# Reshaping a nanobody against a cell filamentation protein

The starting design is a 116-residue nanobody that rests its three CDR loops and part of its framework against helices and loops of a cell filamentation protein from Actinomycetota. All structures and outcomes here are computed predictions, untested by experiment.

Target sequence: MTANPFQEPEGATPLSPEYVKGLMPTWVATRADLNAVEQENIARAIAWASANRGLSSLPSLMAERSIKMLHARMFADVWKWAGRYRQHDTNMGTNWPYISGQVRDLLEDVLVQVSDIENLPWSADELAVRFHHRLVVIHPFPNGNGRHSRLAADLLVQALGMPAFAWGSENLNRPGEARRAYLDALRTADNSYDYRPLTEFARS

Starting design: EVQLVESGGGLVQPGRSLTLSCAASGFTFSDAQMGWYRQAPGKQRELVAAIGTASAYYADSVKGRFTISRDNAKNSIYLQMNSLRPEDTALYYCAASLDDDDFAYWGQGTQVTVSS

This is the structural model for those sequences.
Amino acid sequence: MTANPFQEPEGATPLSPEYVKGLMPTWVATRADLNAVEQENIARAIAWASANRGLSSLPSLMAERSIKMLHARMFADVWKWAGRYRQHDTNMGTNWPYISGQVRDLLEDVLVQVSDIENLPWSADELAVRFHHRLVVIHPFPNGNGRHSRLAADLLVQALGMPAFAWGSENLNRPGEARRAYLDALRTADNSYDYRPLTEFARS
Amino acid sequence: EVQLVESGGGLVQPGRSLTLSCAASGFTFSDAQMGWYRQAPGKQRELVAAIGTASAYYADSVKGRFTISRDNAKNSIYLQMNSLRPEDTALYYCAASLDDDDFAYWGQGTQVTVSS
Repeated sequence: MTANPFQEPEGATPLSPEYVKGLMPTWVATRADLNAVEQENIARAIAWASANRGLSSLPSLMAERSIKMLHARMFADVWKWAGRYRQHDTNMGTNWPYISGQVRDLLEDVLVQVSDIENLPWSADELAVRFHHRLVVIHPFPNGNGRHSRLAADLLVQALGMPAFAWGSENLNRPGEARRAYLDALRTADNSYDYRPLTEFARS
Repeated sequence: EVQLVESGGGLVQPGRSLTLSCAASGFTFSDAQMGWYRQAPGKQRELVAAIGTASAYYADSVKGRFTISRDNAKNSIYLQMNSLRPEDTALYYCAASLDDDDFAYWGQGTQVTVSS
């Protein structure tokens, strides 16, 4: 099956043929073209999120509509399916009919965790990194889940009074040492429930 | 107004087959996620099968025995239930999710009873 013309880096979820058809800019022909248009759209989304007072309130940020709207803002100039959950299973992520319920459960869990934060053994940083990790595991959208979950975690940690994460200060969509460290940290969280490597990476 | 009307339930012997139907109206059917849920007495409602625009999902308990399908021209979904077992006895609900939200729209249900 060679229906996706764009090469994906190690650890990425291949985009199914139906979702490749959702590409909006007709001039985009290469992986580099795609990365450039996505990066520009995401930069606008970050600016929008920073200015949006509705996202500074924890209850508003932890609403399912806000999670979907964030993805929409990041990708709506590039992908017709921006902001819409996938309707197919992939090699990772939850089964697609459970996505909405699991996202809602996660968002409610975060609200409970924040209300009880002084009784948890976690920093605000680790709480936000755990949130990021659970979003990665659910894998709600056809693509862009890594960048979406990192931005959502940045907004969460800022709502908790901390500066945004740097996530290794590198483009994690390209092969390299930073991407390998990130994926290793995710695997450590998956396998050992040890979030220290991922939390350290997020601040590096 | 969203309406979902199930039909095709009944009493059947173990090992036999039934086909459930659900007719939908009041929304753009071809864009919606559709599903079948069931609720046995004393149990929580559970997803049996779902169908999106491109693919279907089946609970492990029904894989290989049940098939969900949709006919967008008739605004309908179907559940073909083969090799029925007593544990398939339940009230079966058609459900719809608009805009990839939770399944928020429900029919009244159709009873399937598999008599041992």

Numbering is sequential along each chain, with no antibody scheme applied.

The binder's Q33, L47, A50 and Y57 gather around a ring-rich target patch of W96, P97 and Y98, while T53 and S55 in CDR2 hydrogen-bond to target Q87. CDR3 brings a run of aspartates. Its D99, D100 and D101 all engage target K68, with D101 also near target E64, and its D102 pairs with target R104.

## Trial 1: Y57L

Predicted affinity for the Y57L variant falls sharply from the start. The binder's tyrosine lies against target N95, W96, P97 and Y98, and with leucine no reliable pose emerges. Leucine is hydrophobic too, but probably cannot replace a broad aromatic face against these rings. Y57 stays.

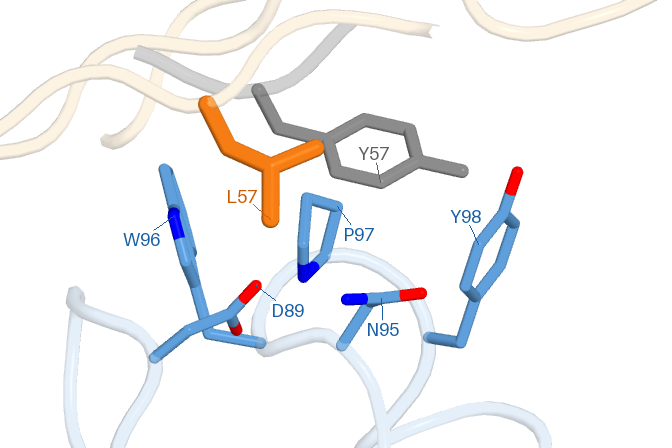
Y57L beside target D89 and N95 to Y98, with the old side chain gray, the new one orange and target residues blue. Dashes in these pictures mark polar contacts in a single prediction; the discussion ignores those that don't recur across predictions.

## Trial 2: I51D

The I51D variant is predicted to associate less readily than the starting design. Binder I51 only grazes target W96, and the variant's placement is uncertain, so contacts do not explain the loss. A charge at this normally inward-facing position may unsettle the base of CDR2.

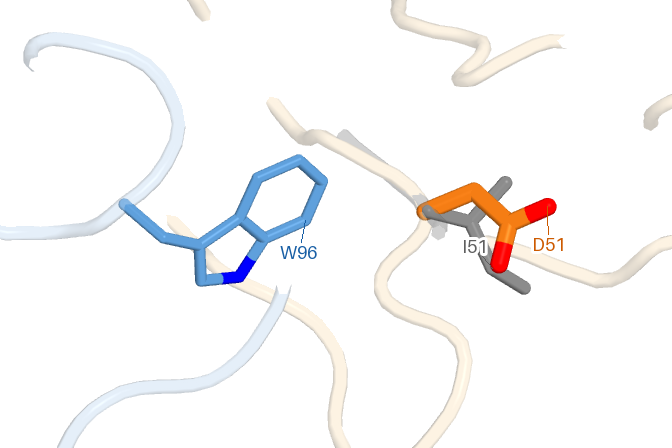
I51D near target W96, with the variant laid onto the earlier pose.

## Trial 3: D99Y + D100E

Our calculations indicate that D99Y + D100E disfavors complex formation relative to the start. Binder D99 hydrogen-bonds to target K68 through its backbone. Binder D100 forms a salt bridge with that lysine, nestles against target R84 and Y85, and bonds to the Y85 backbone. The variant has no dependable pose. Glutamate may overreach these partners, or tyrosine may crowd the loop.

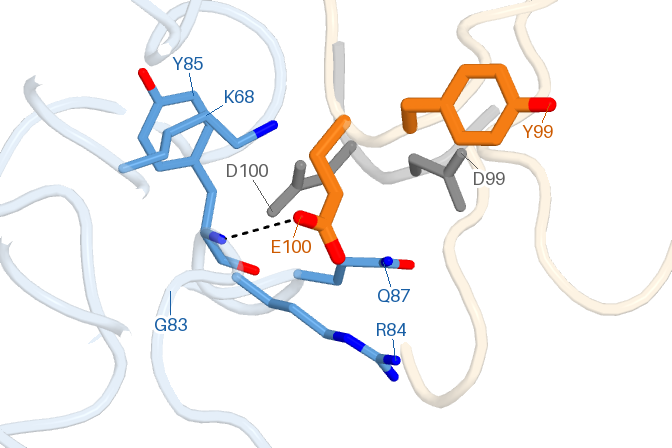
D99Y + D100E among target K68, G83, R84, Y85 and Q87.

## Trial 4: D100L + D102W

In the predictions, D100L + D102W looks like a far worse binder than the start. The original aspartates form salt bridges with target K68 and R104, and hydrogen-bond to the target backbone at Y85 and G101. No convincing complex forms with the replacements, plausibly because hydrophobic side chains leave those positive charges without partners.

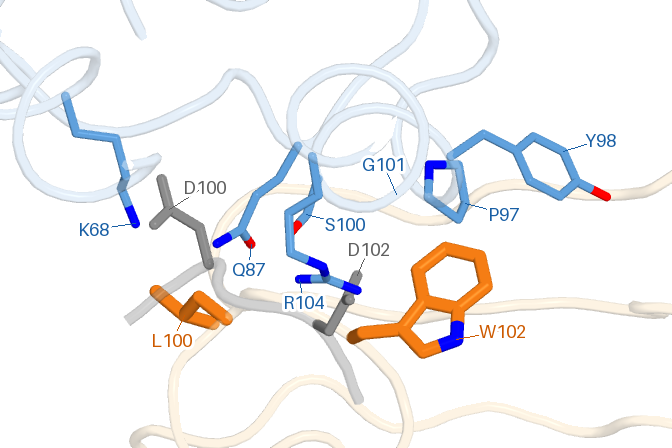
D100L + D102W with target K68, Q87, P97, Y98, S100, G101 and R104.

## Trial 5: Q33W + A50M

With Q33W + A50M, predicted affinity drops far below that of the start. Binder Q33 touches target Q87 and W96, and binder A50 sits against target W96 and P97. The variant cannot be placed with confidence. Both mutations add bulk beside W96, which suggests limited room there, though either could be responsible.

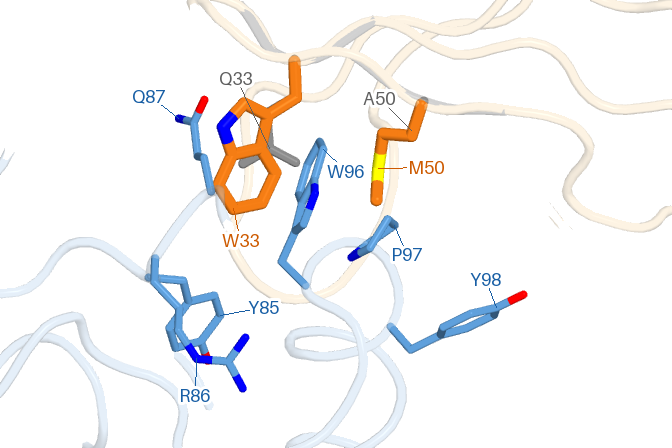
Q33W + A50M overlaid on the earlier pose, near target Y85 to Q87 and W96 to Y98.

## Trial 6: Y57N + D101Q

The Y57N + D101Q variant is expected to associate less readily than the start. Asparagine gives up the ring that covers target N95 to Y98. Glutamine removes a charge that pairs with target K68 but also lies near the negative E64. The lost ring is a plausible cause, although the pose is unresolved and the two effects cannot be separated.

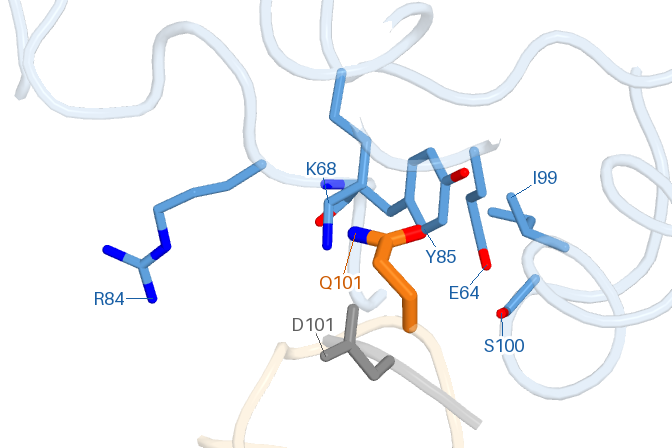
D101Q overlaid on the earlier pose, with target E64, K68, R84, Y85, I99 and S100.

## Trial 7: S55Y + D99W

By our calculations, S55Y + D99W strongly disfavors complex formation compared with the start. Binder S55 hydrogen-bonds to the backbone of target Q87, and the backbone of binder D99 bonds to target K68. Large aromatics may prevent one or both loops from approaching so closely, but there is no trustworthy pose to confirm it.

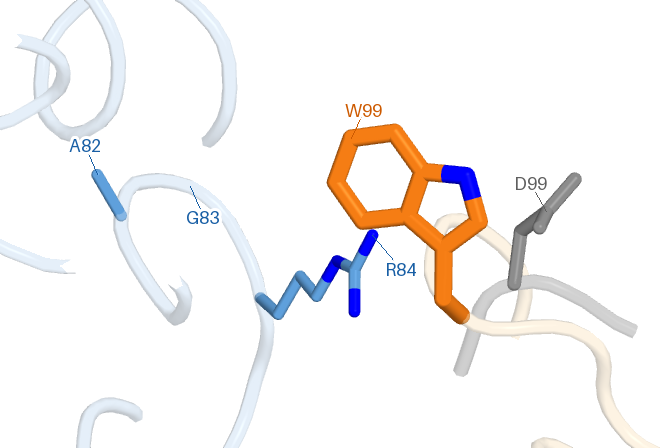
D99W beside target A82, G83 and R84.

## Trial 8: T53L + S55T

As modelled, T53L + S55T looks like a worse binder than the start. Both original residues hydrogen-bond with target Q87, T53 through its backbone and S55 through its hydroxyl. The new contacts are uncertain. Threonine retains a hydroxyl, so the trouble may be its extra methyl group or the larger leucine in this compact turn.

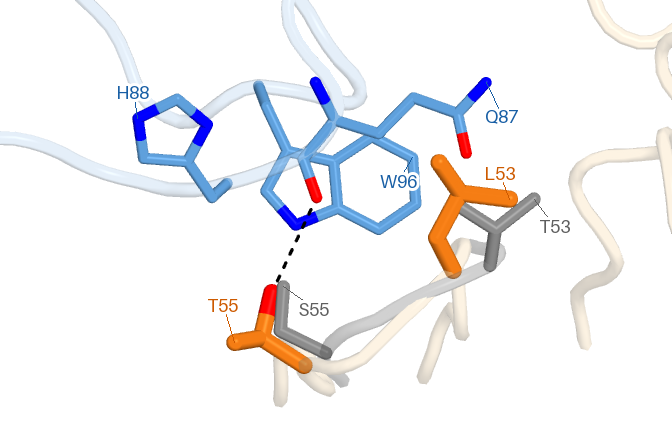
T53L + S55T near target Q87, H88 and W96.

## Trial 9: A50L + D100E

Predicted affinity for A50L + D100E goes down steeply, leaving the start as the best design so far. No clear pose emerges. Leucine enlarges a side chain already against target W96 and P97, and glutamate lengthens one fitted between target K68 and Y85. Both pairs that enlarge binder A50 fare very badly, hinting at a size limit without isolating it.

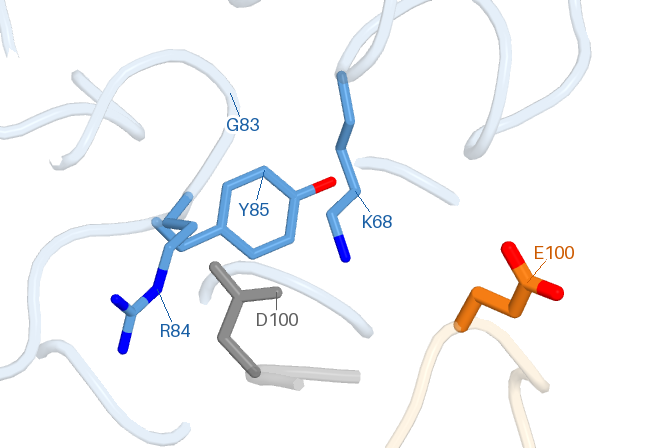
D100E laid onto the earlier pose, beside target K68, G83, R84 and Y85.

## Trial 10: D101R

The D101R variant is predicted to associate far more readily than the start. The aspartate pairs with target K68 at the price of sitting near the like-charged E64. Arginine instead lies against E64 and forms a salt bridge with it. Turning repulsion into attraction apparently outweighs losing both the K68 pairing and binder D102's packing against target S100. D101R is carried forward.

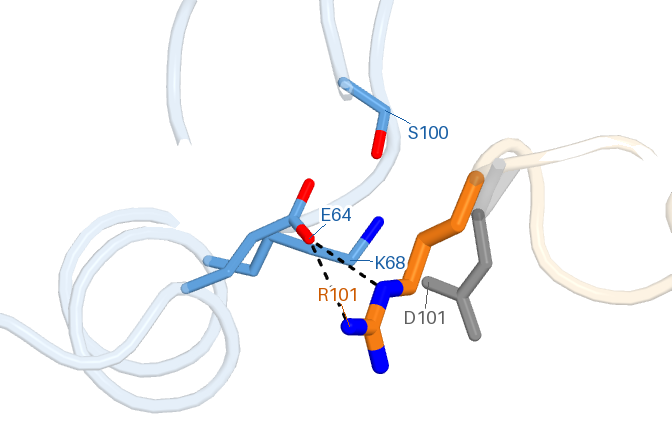
D101R with target E64, K68 and S100.

## Trial 11: R101D + A104G

Our calculations indicate that R101D + A104G disfavors complex formation relative to the best design so far. The restored aspartate regains target K68 but faces E64 again. Binder D100 trades packing for a salt bridge at target R84, and binder Y57 loses contact with target W96. Binder position 104 has no lasting target contact in either form, making the reversal the likelier cause. R101 and A104 stay.

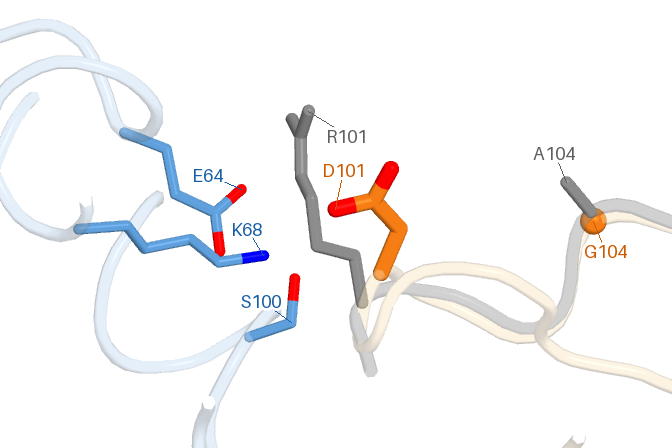
R101D + A104G, shown with target E64, K68 and S100.

## Trial 12: I51F + A56M

In the predictions, I51F + A56M looks like a worse binder than the best design so far. Both positions merely brush target W96, before and after. Elsewhere, binder S55 gains contact with target H88 but loses its bond to Q87, binder A50 leaves target P97, and binder D99 loses its bond to target K68. The added bulk seems to shift its neighbors, and neither mutation is kept.

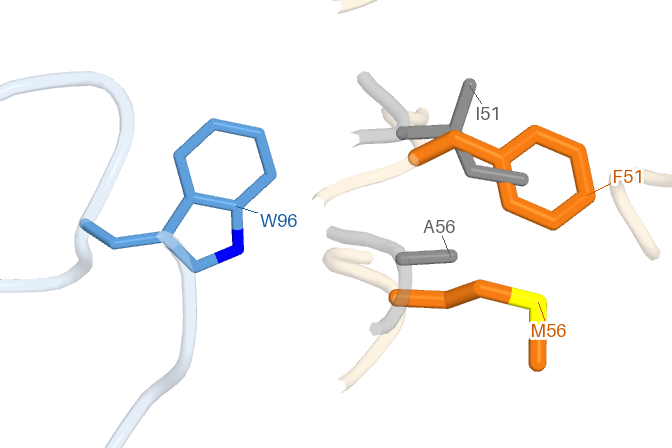
I51F + A56M near target W96.

## Trial 13: Q33A + S55G

Predicted affinity for Q33A + S55G rises far above that of the best design so far. Alanine gives up target Q87 but still touches W96, and glycine replaces serine's bond to Q87 with one between the two backbones. Binder T53 gains a hydrogen bond to Q87 and binder A54 reaches target Y19 and H88, although binder A50 loses target P97. Smaller residues may let CDR2 settle closer. Both mutations join D101R, and the credit belongs to the pair.

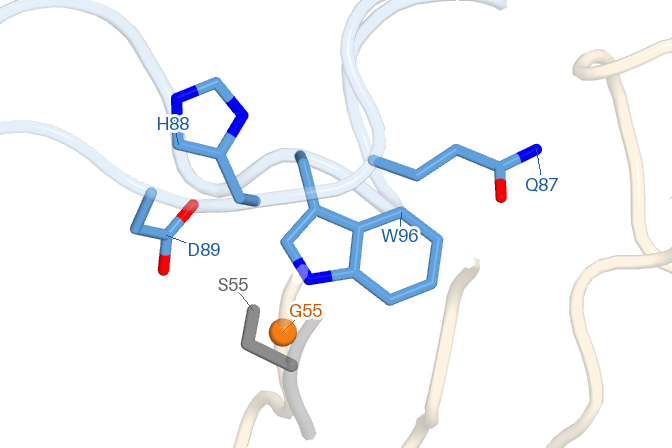
S55G beside target Q87, H88, D89 and W96.

## Trial 14: Y57M

The Y57M variant is expected to associate far less readily than the best design so far. Methionine still touches target N95 through Y98, but binder G55 loses its backbone bond to target Q87, and binder R101 no longer rests against target E64 and S100. Together with Y57L, this suggests that the rigid ring helps seat the wider interface. Tyrosine stays.

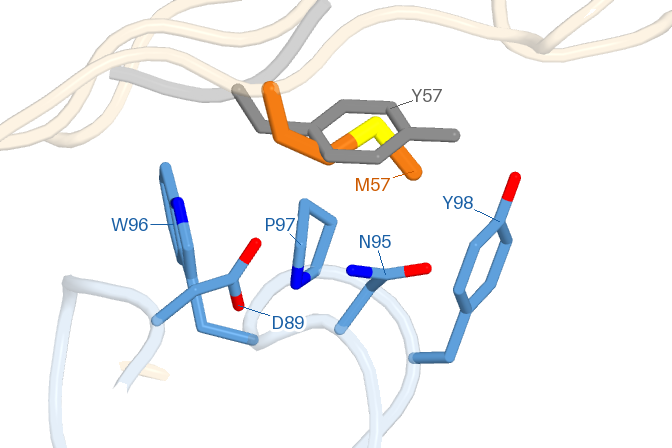
Y57M with target D89, N95, W96, P97 and Y98.

## Trial 15: D100H + D102K

By our calculations, D100H + D102K strongly disfavors complex formation compared with the best design so far. The aspartates pair with target K68 and R104, and the variant finds no reliable pose. Histidine removes one negative charge and lysine reverses the other, probably costing both salt bridges and repelling R104. Neither is kept.

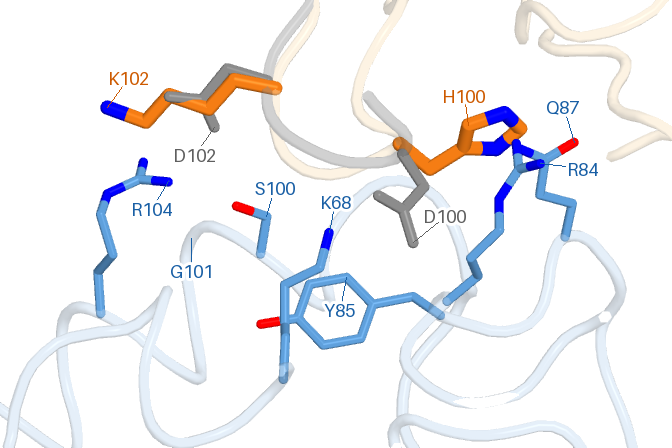
D100H + D102K overlaid on the earlier pose, near target K68, R84, Y85, Q87, S100, G101 and R104.

## Trial 16: G52S + D100N

As modelled, G52S + D100N looks like a better binder than the best design so far. Glycine hardly reaches target Q87 and W96, whereas serine sits against both and hydrogen-bonds to the Q87 backbone. Binder T53 and G55 lose their bonds to Q87, while binder L47 gains contact with target Y98.

Asparagine keeps the aspartate's contacts with target R84 and Y85 and exchanges the K68 salt bridge for hydrogen bonds. Shape and polarity may matter more than charge here, though neither mutation is tested alone. Both are kept.

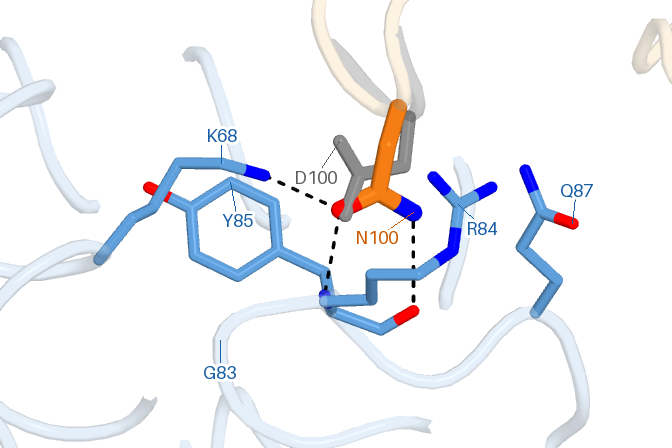
D100N among target K68, G83, R84, Y85 and Q87.

## What the predictions favor

The best design overall carries Q33A + G52S + S55G + D100N + D101R. It is predicted to bind far better than the start, with a confidently modelled interface.

Final design: EVQLVESGGGLVQPGRSLTLSCAASGFTFSDAAMGWYRQAPGKQRELVAAISTAGAYYADSVKGRFTISRDNAKNSIYLQMNSLRPEDTALYYCAASLDNRDFAYWGQGTQVTVSS

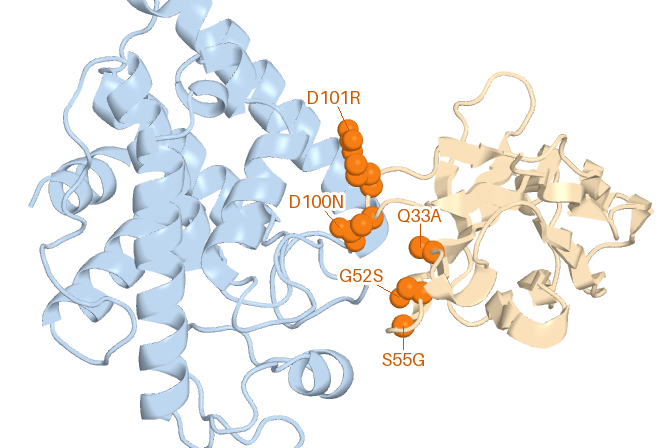
The final complex, with the target pale blue, the binder pale orange and side chains that differ from the start as orange spheres.

Against the target's W96, P97 and Y98, the predictions favor tyrosine at binder position 57 and small side chains at 33 and 50, with binder L47 and F103 adding hydrophobic contact. At the target's Q87 loop, they favor a compact CDR2, with serine at 52 bonding to the target backbone, glycine at 55, and A54 touching nearby target Y19.

In CDR3, each position suits its own partner. Binder position 100 does best with a short hydrogen-bonding side chain for target K68 and Y85, position 101 with a positive arginine for target E64, and position 102 with a negative aspartate for target R104.

The predictions argue against replacing binder Y57 with an aliphatic side chain or putting a negative charge at 51 or 101. On the less direct evidence of paired mutations, they also discourage added bulk at 33, 50, 53, 55 and 99, larger side chains at 100, and hydrophobic or positive ones at 102.